The binder covered a largely nonpolar patch on a protein kinase domain-containing protein from Hyloidea, a surface formed by helices, short strands and the loops around them. The binder itself was a 64-residue miniprotein.

Target sequence: MQNDFLIDTKHFPLFIRFITAELICGLQFLHRRGIVHRDIKPDNIMLDKDGHLRIIDLGLAQDRLTASTKIRGREGTTRYMAPEMILKKPYNVAVDWWSMGIVVSRMATGNSPFFDGQQLHIVRQSITTDKPSFPLWLDADLKHLIKELLQKDPERRLGLTGDIRRHPFFGDMNWEELEQRRIVPPFKPFPHVVGIDHLDLPEDAPALHPMSNFSFLAPSWTQ

Starting binder sequence: MEYINFIALIITIHEPIPKIEAAGDEKLREKYRKEMVEKTKPYGLTPEELQIFVDFAKKILGLN

The predicted pose of the binder on its target:
């Protein structure tokens, strides 16, 4: 049996840092082009064969821009929605930064920072009224980054305001090299290669959704 | 084959791990394990691959 999964727990911050940084690049690429995704969630974020991140399902969101002004249940997934979307207020690109905050928190801790049960009205209330909750062991820089992404006021939310790339969580990340795909990903999701040590996480699992969607990532990001 | 929904997989594995570790009896633990296996089935992981992700998730979550 070929084991394609290689996980180095001492490098977990590097994994989260890499994924989060590539998400930032992807969102900034879309936002510079006037595109709001509106449904950032784990199901719409893929790793390619080399371990680089791709945001998918943009064609459906972009083709339904007229539906974005109608804040109803088909514009996103409740547990990833920004408070202004839940409250049916006008919104901008900042909704994607909120959703990224939820994704990163769940990836890093296994839990939503808000109530995440089956009662959607309580989920909505938690998102709009509660302070986010985090485990005590969460890295302090990551916790701060997530808190800044989860500002309920979109005009104070990191990503819309401030320079998210300069956040201390990213340390000395070379953002130009990252955008050019010259930083080797910590994980390679698809090799079934016998005898390879220290490979990134394996791939080759079928997608939960059709892979017909295209990434709007910059060409350097998709190379 | 060329893309994997890795973040969704990680979350799918992370969520049940605390419940499995906290379960007070083996029948309840086995119930939660079966639920995790069913939820991860669409990803096409072998049992050995799934165990590697579970072990990774336990370390992330501070469990043994």
């Amino acid at each position: 049996m070929q084991n394609d999964f290689l996980i180095d727990t001492k490098h977990f911050p590097l994994f989260i840092r890499f994924i989060t940084a590539e998400l930032i690049c992807g969102l900034q690429f879309l936002h510079r082009r006037g595109i709001v995704h509106r449904d950032i969630k784990p199901d719409n974020i893929m790793l390619d064969k080399d371990g680089h991140l791709r945001i998918i399902d943009l064609g459906l969101a972009q083709d339904r821009l007229t539906a974005s002004t109608k804040i109803r249940g088909r514009e996103g997934t409740t547990r990833y929605m920004a408070p202004e979307m839940i409250l049916k207020k006008p919104y901008n690109v900042a909704v994607d930064w909120w959703s990224m905050g939820i994704v990163v928190s769940r990836m890093a801790t296994g839990n939503s920072p808000f109530f995440d049960g089956q009662q959607l009205h309580i989920v909505r209330q938690s998102i709009t009224t509660d302070k986010p909750s985090f485990p005590l062991w969460l890295d302090a820089d990551l916790k701060h980054l997530i808190k800044e992404l989860l500002q309920k006021d979109p005009e104070r939310r990191l990503g819309l305001t401030g320079d998210i790339r300069r956040h201390p969580f990213f340390g000395d990340m070379n953002w130009e090299e990252l955008e050019q795909r010259r930083i080797v990903p910590p994980f390679k999701p698809f090799p079934h290669v016998v005898g390879i040590d220290h490979l990134d996480l394996p791939e080759d699992a079928p997608a939960l959704h059709p892979m017909s969607n295209f990434s709007f990532l910059a060409p350097s990001w998709t190379q | 084959m060329e893309y994997i929904n890795f973040i969704a997989l990680i979350i799918t594995i992370h969520e049940p791990i605390p419940k499995i570790e906290a379960a007070g009896d083996e029948k309840l633990r086995e119930k939660y394990r079966k639920e995790m296996v069913e939820k991860t089935k669409p990803y096409g992981l072998t049992p050995e691959e799934l165990q590697i992700f579970v072990d990774f998730a336990k370390k992330i979550l501070g469990l043994n």

Nothing was tested at the bench, so all structures and changes in binding described here were computed. At the start, the binder's N-terminal loop made backbone hydrogen bonds with target L47 and K49, while its first helix placed F6, I7, A8 and I11 against nonpolar target side chains. Each mutant was built from, and compared with, the best design so far, called the reference.

## Mutant 1: positions 3, 7 and 64

Changing Y to F at position 3, I to G at 7 and N to K at 64 was predicted to diminish binding. Binder Y3 had rested on target M46, D48 and R54, and I7 had filled a pocket formed by I19, P42, I45, V103 and M107. Glycine offered that pocket no side chain, but the mutant could not be placed reliably, leaving the cause open.

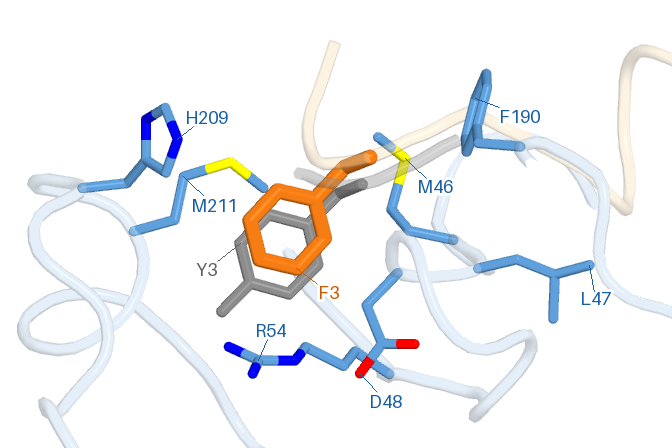
Y to F at position 3 near target M46, D48 and R54, with the old side chain gray, the new one orange and target residues blue. The close-ups each come from a single predicted structure, whose polar contacts are dashed; the description keeps to bonds found in a majority of the models.

## Mutant 2: positions 3, 20 and 42

Computed binding went down with Y to F at position 3, I to A at 20 and P to K at 42. Of these binder residues, only Y3 had held steady contact with the target. Its hydroxyl may have suited the charged target D48 and R54, though no dependable complex emerged to support this.

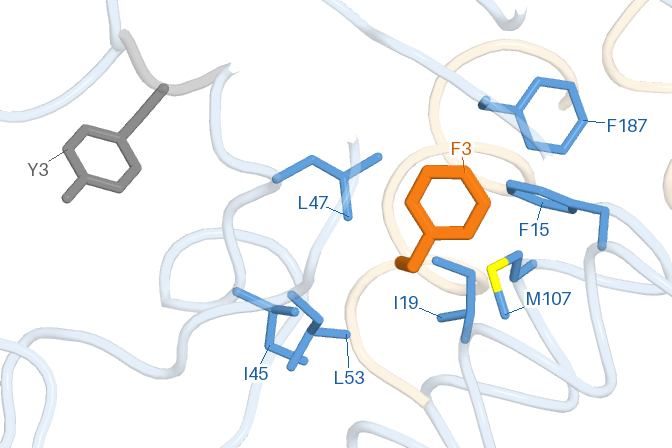
Y to F at position 3, shown with target F15, I45 and L47.

## Mutant 3: positions 3, 7 and 53

A mutant with Y to F at position 3, I to A at 7 and F to V at 53 underperformed in silico. Its placement was uncertain. Two contacting side chains had been trimmed, along with binder F53 outside the interface, so no single substitution could be blamed.

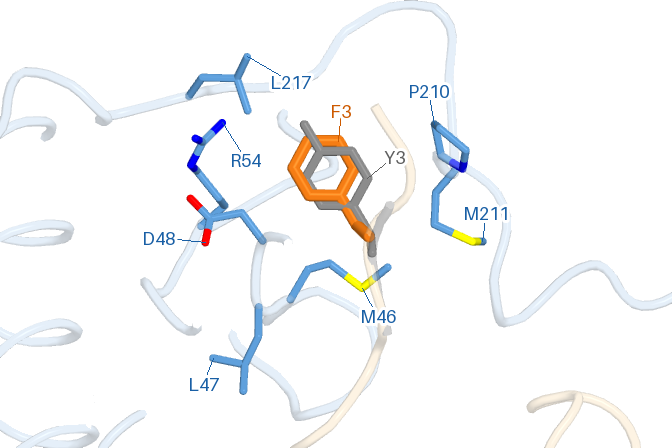
Y to F at position 3 beside target M46, D48 and R54.

## Mutant 4: positions 4, 7 and 45

Substituting I to E at position 4, I to W at 7 and L to V at 45 was predicted to be damaging. Binder I4 had lain against target P189 and F190, poor partners for a charge, and tryptophan may have crowded the pocket that held I7. Both ideas remained inferences, as the binding mode was unresolved.

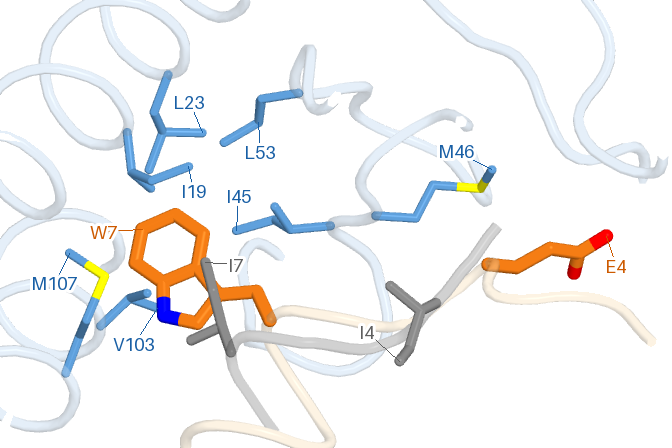
I to W at position 7 and I to E at 4, with target I19, I45, V103 and M107.

## Mutant 5: positions 2, 15 and 43

With E to D at positions 2 and 15 and Y to W at 43, computed binding fell. Binder E2 had bonded to target K49 through its backbone, which aspartate could also do, and E15 had only grazed R106 and G110. These contacts did not explain why the mutant found no settled position.

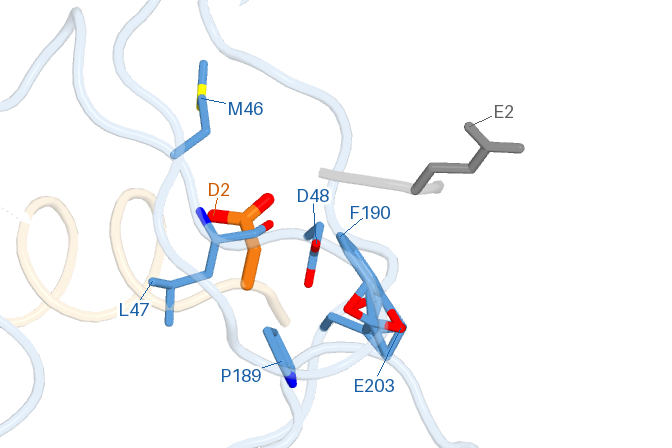
E to D at position 2 near target L47, D48 and F190.

## Mutant 6: positions 15, 45 and 52

The combination of E to Q at position 15, L to M at 45 and I to K at 52 underperformed in silico, with no trustworthy arrangement on the target. Binder E15 lost its charge near target R106, but that contact had been marginal, and the other two residues had made no steady contact.

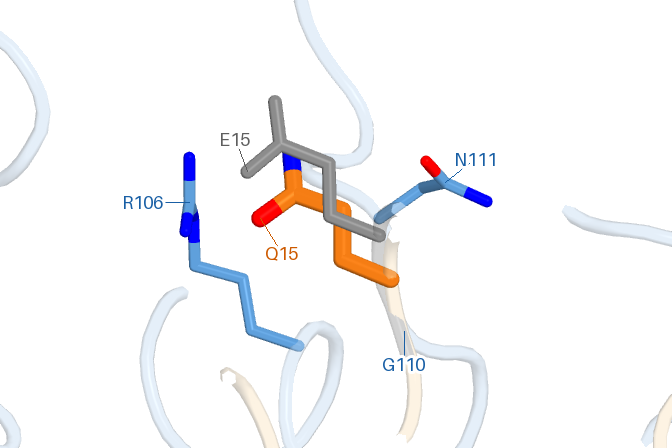
E to Q at position 15 beside target R106 and G110.

## Mutant 7: positions 3, 6 and 61

Y to F at position 3, F to Y at 6 and L to P at 61 were together predicted to weaken binding. Binder F6 had sat against the nonpolar target F15 and L47, where a hydroxyl might be costly, and proline could have distorted the binder's fourth helix. The modelled complex was too uncertain to separate these possibilities.

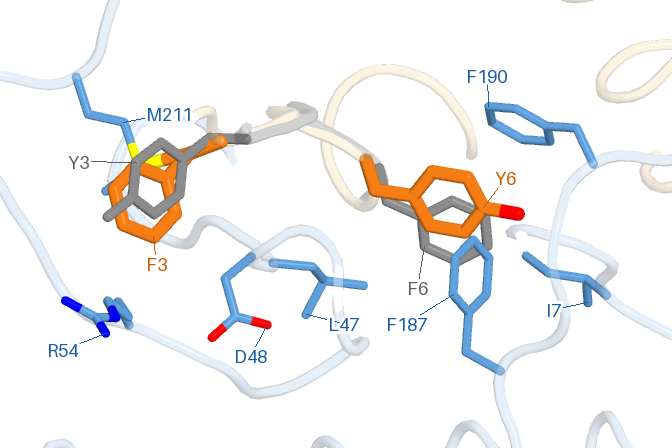
Y to F at position 3 and F to Y at 6, with target L47, D48, R54 and F187.

## Mutant 8: positions 7 and 49

Computed binding dropped after I to G at position 7 and E to D at 49, and the binder's location became unclear. Binder E49 had merely brushed target H192, whereas I7 had occupied the pocket. Emptying that pocket with nothing to refill it seemed the likelier cause.

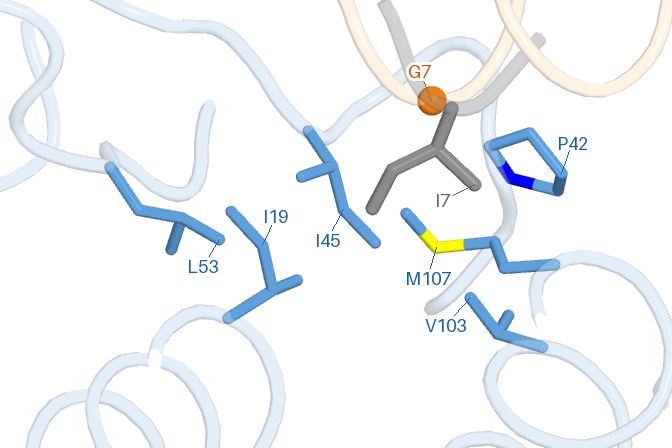
I to G at position 7 among target I19, P42, I45, V103 and M107.

## Mutant 9: positions 7 and 63

Pairing I to G at position 7 with L to I at 63 was predicted to be damaging. Again no reliable complex was obtained. Binder L63 had lacked a steady target partner, so suspicion returned to the packing lost with I7.

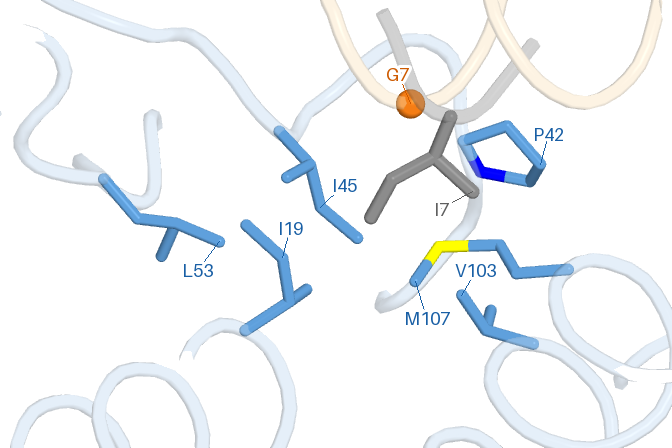
I to G at position 7, with target P42, I45, V103 and M107.

## Mutant 10: positions 5 and 6

N to M at position 5 with F to I at 6 underperformed in silico. Binder N5 had touched target D43 and M46, and F6 had touched F15 and L47. Losing a polar group and an aromatic ring could each have mattered, but the new contacts could not be established.

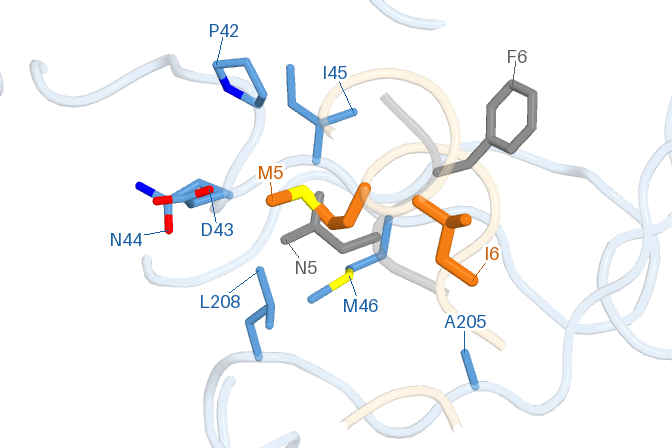
N to M at position 5 and F to I at 6, near target P42, D43, I45 and M46.

## Mutant 11: positions 2, 8 and 43

E to D at position 2, A to V at 8 and Y to K at 43 were predicted to diminish binding. Binder A8 had lain against target P42, where a branched side chain may have lacked room, although the mutant's placement was too doubtful to tell. The starting design remained the reference.

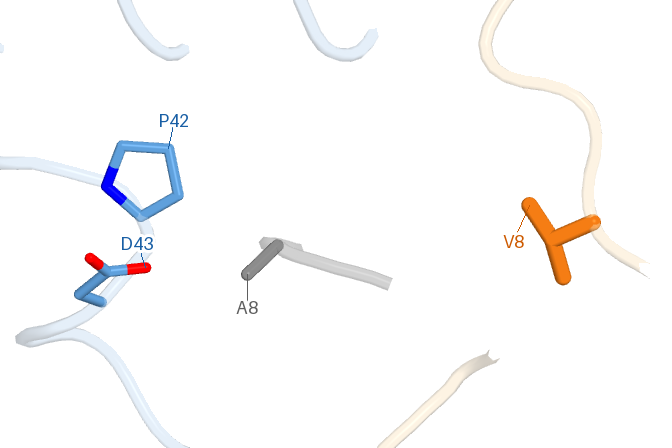
A to V at position 8 beside target P42 and D43.

## Mutant 12: positions 2, 7 and 11

Computed binding went up with E to Y at position 2, I to A at 7 and I to V at 11. Binder Y2 kept the backbone bond to target K49 and added packing against it. A7 still reached target P42, I45 and M107 but not I19 or V103, while V11 retained the partners of I11.

The binder shifted, bringing its I10 onto target M107 and its H14 onto T109. Smaller side chains may have let the helix settle differently, though alanine at 7 had not sufficed in mutant 3. This mutant became the reference.

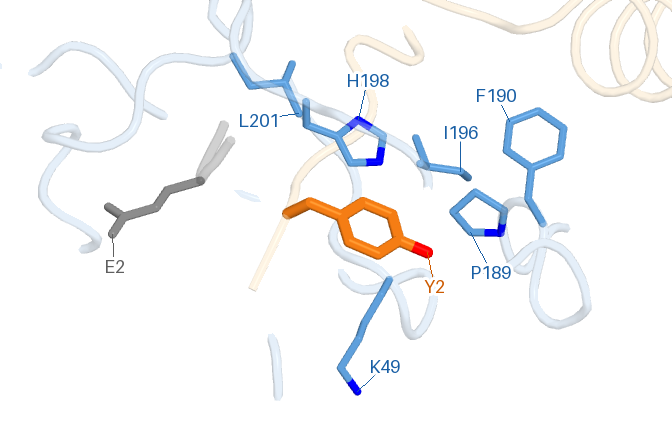
E to Y at position 2 near target K49, P189 and F190.

## Mutant 13: positions 20 and 63

I to A at position 20 and L to I at 63 were predicted to boost binding greatly. Neither residue made steady target contact before or after, so the effect was presumably indirect. The binder moved again: its F6 left target F187, gained P42 and I45, and formed a backbone hydrogen bond with I45, while A7 withdrew from I45. F6 now occupied much of the pocket once held by I7. Both substitutions were carried into the new reference.

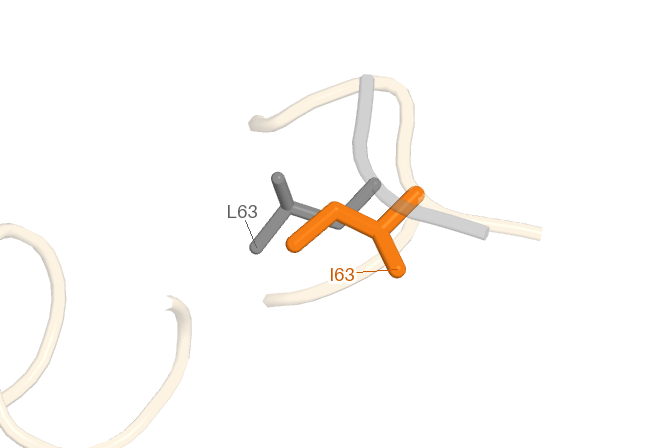
L to I at position 63, with no target residue close enough to be drawn.

## Mutant 14: positions 7 and 36

A mutant bearing A to G at position 7 and M to I at 36 underperformed badly in silico. Binder G7 kept a backbone hydrogen bond to target P42 but lost alanine's packing on P42 and D43, and the binder shifted. Position 36, away from the interface, might have disturbed the third helix; the two effects were not separated.

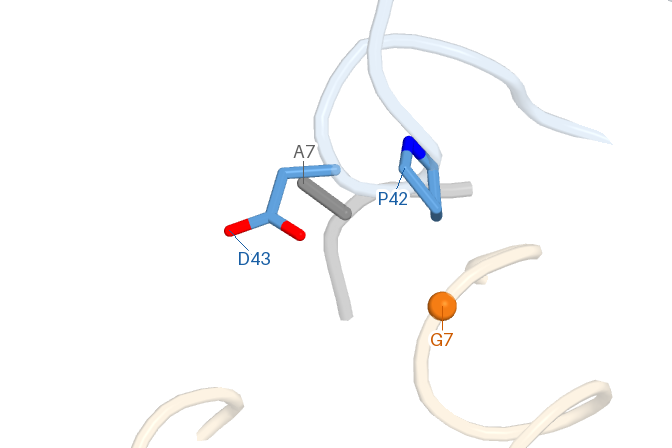
A to G at position 7 beside target P42 and D43.

## Mutant 15: positions 10, 37 and 52

Computed binding fell sharply with I to M at position 10, V to E at 37 and I to K at 52. Binder M10 still met target P42, R106 and M107, and K52 still met F190, but F56 slid from target L47 to F190. Replacing two nonpolar residues with charges may have unsettled the binder's packing, though the contacts identified no clear cause.

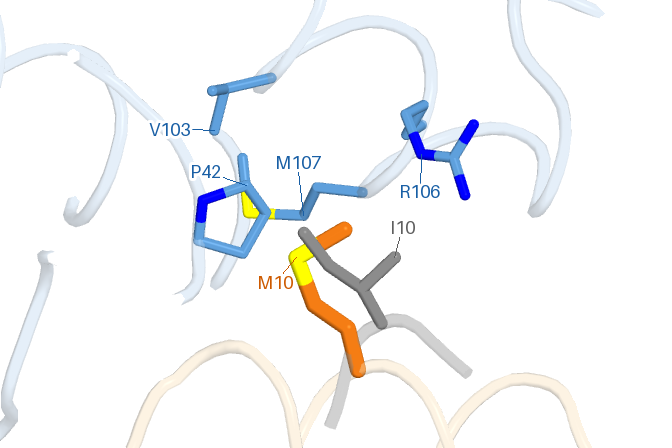
I to M at position 10 near target P42, R106 and M107.

## Mutant 16: positions 14, 50 and 55

H to E at position 14, L to Q at 50 and D to S at 55 were predicted to be severely damaging, and no credible complex resulted. Only H14 had steadily engaged the target, lying against F12, T109 and G110 and hydrogen bonding to the backbone of M107, A108 and G110. Glutamate cannot donate such bonds to carbonyl groups, a plausible but unisolated cause.

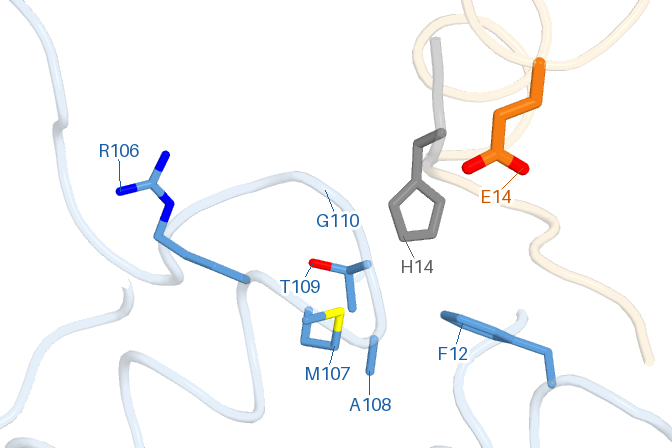
H to E at position 14, with target F12, M107, A108, T109 and G110.

## Mutant 17: positions 2, 6 and 7

Y to E at position 2, F to L at 6 and A to G at 7 were predicted to be advantageous. Binder E2 only grazed the target, giving up tyrosine's packing on F190. L6 lost target I19 and L47 but kept P42, I45, M107 and the backbone bond to I45, while G7 kept its bond to P42. As the binder shifted, its Y43 gained packing and a hydrogen bond with target D43.

Glycine at 7 was therefore acceptable in this setting, perhaps because position 6 now served the pocket. All three substitutions were retained.

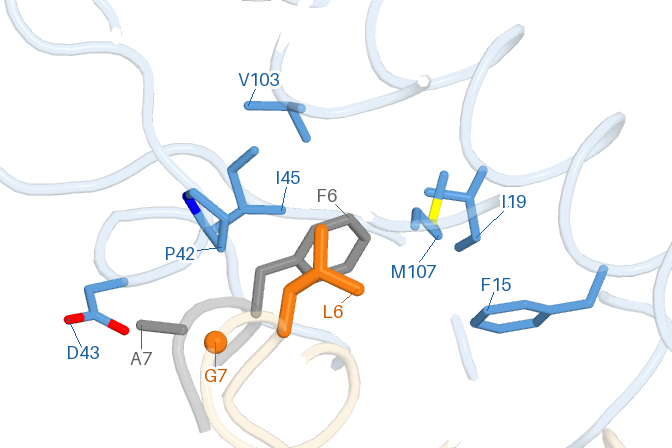
F to L at position 6 and A to G at 7, with target P42, D43, I45 and M107.

## What the predictions favored

Mutant 17 was the best design overall, far outperforming the start in silico with a confidently modelled interface. It differed from the start by L6, G7, V11, A20 and I63.

Final binder sequence: MEYINLGALIVTIHEPIPKAEAAGDEKLREKYRKEMVEKTKPYGLTPEELQIFVDFAKKILGIN

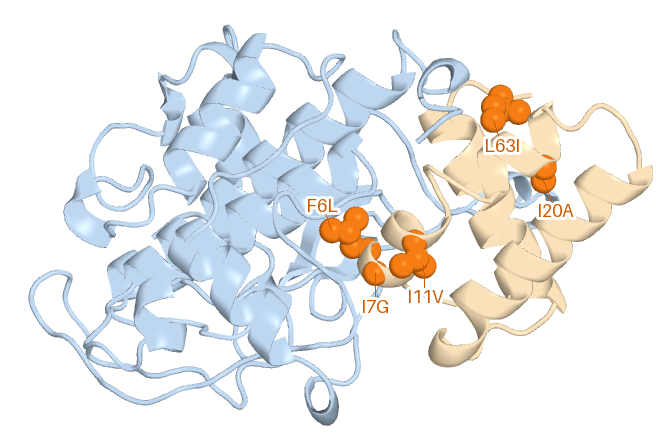
The final complex, with the target pale blue, the binder pale orange and side chains that differ from the start as orange spheres.

The predictions favored nonpolar side chains at binder positions 6 and 10, covering target P42, I45 and M107, with a small residue at 7 once position 6 had taken the pocket. Backbone bonds from positions 4, 6 and 7 to target L47, I45 and P42 aligned this segment. Around it, the binder's Y3 lay on target M46, D48 and R54, H14 bonded to the backbone of M107 and G110, and N5 and Y43 bonded to D43. Nonpolar I52, F56 and I60 in the fourth helix covered target F12, F15, L47 and the F187 to F190 loop.

The predictions argued against leaving the pocket empty or forcing tryptophan into it, removing the hydroxyl of Y3, and placing charges at positions 4, 14 or 52. Each warning came from combined substitutions, so each remained an inference.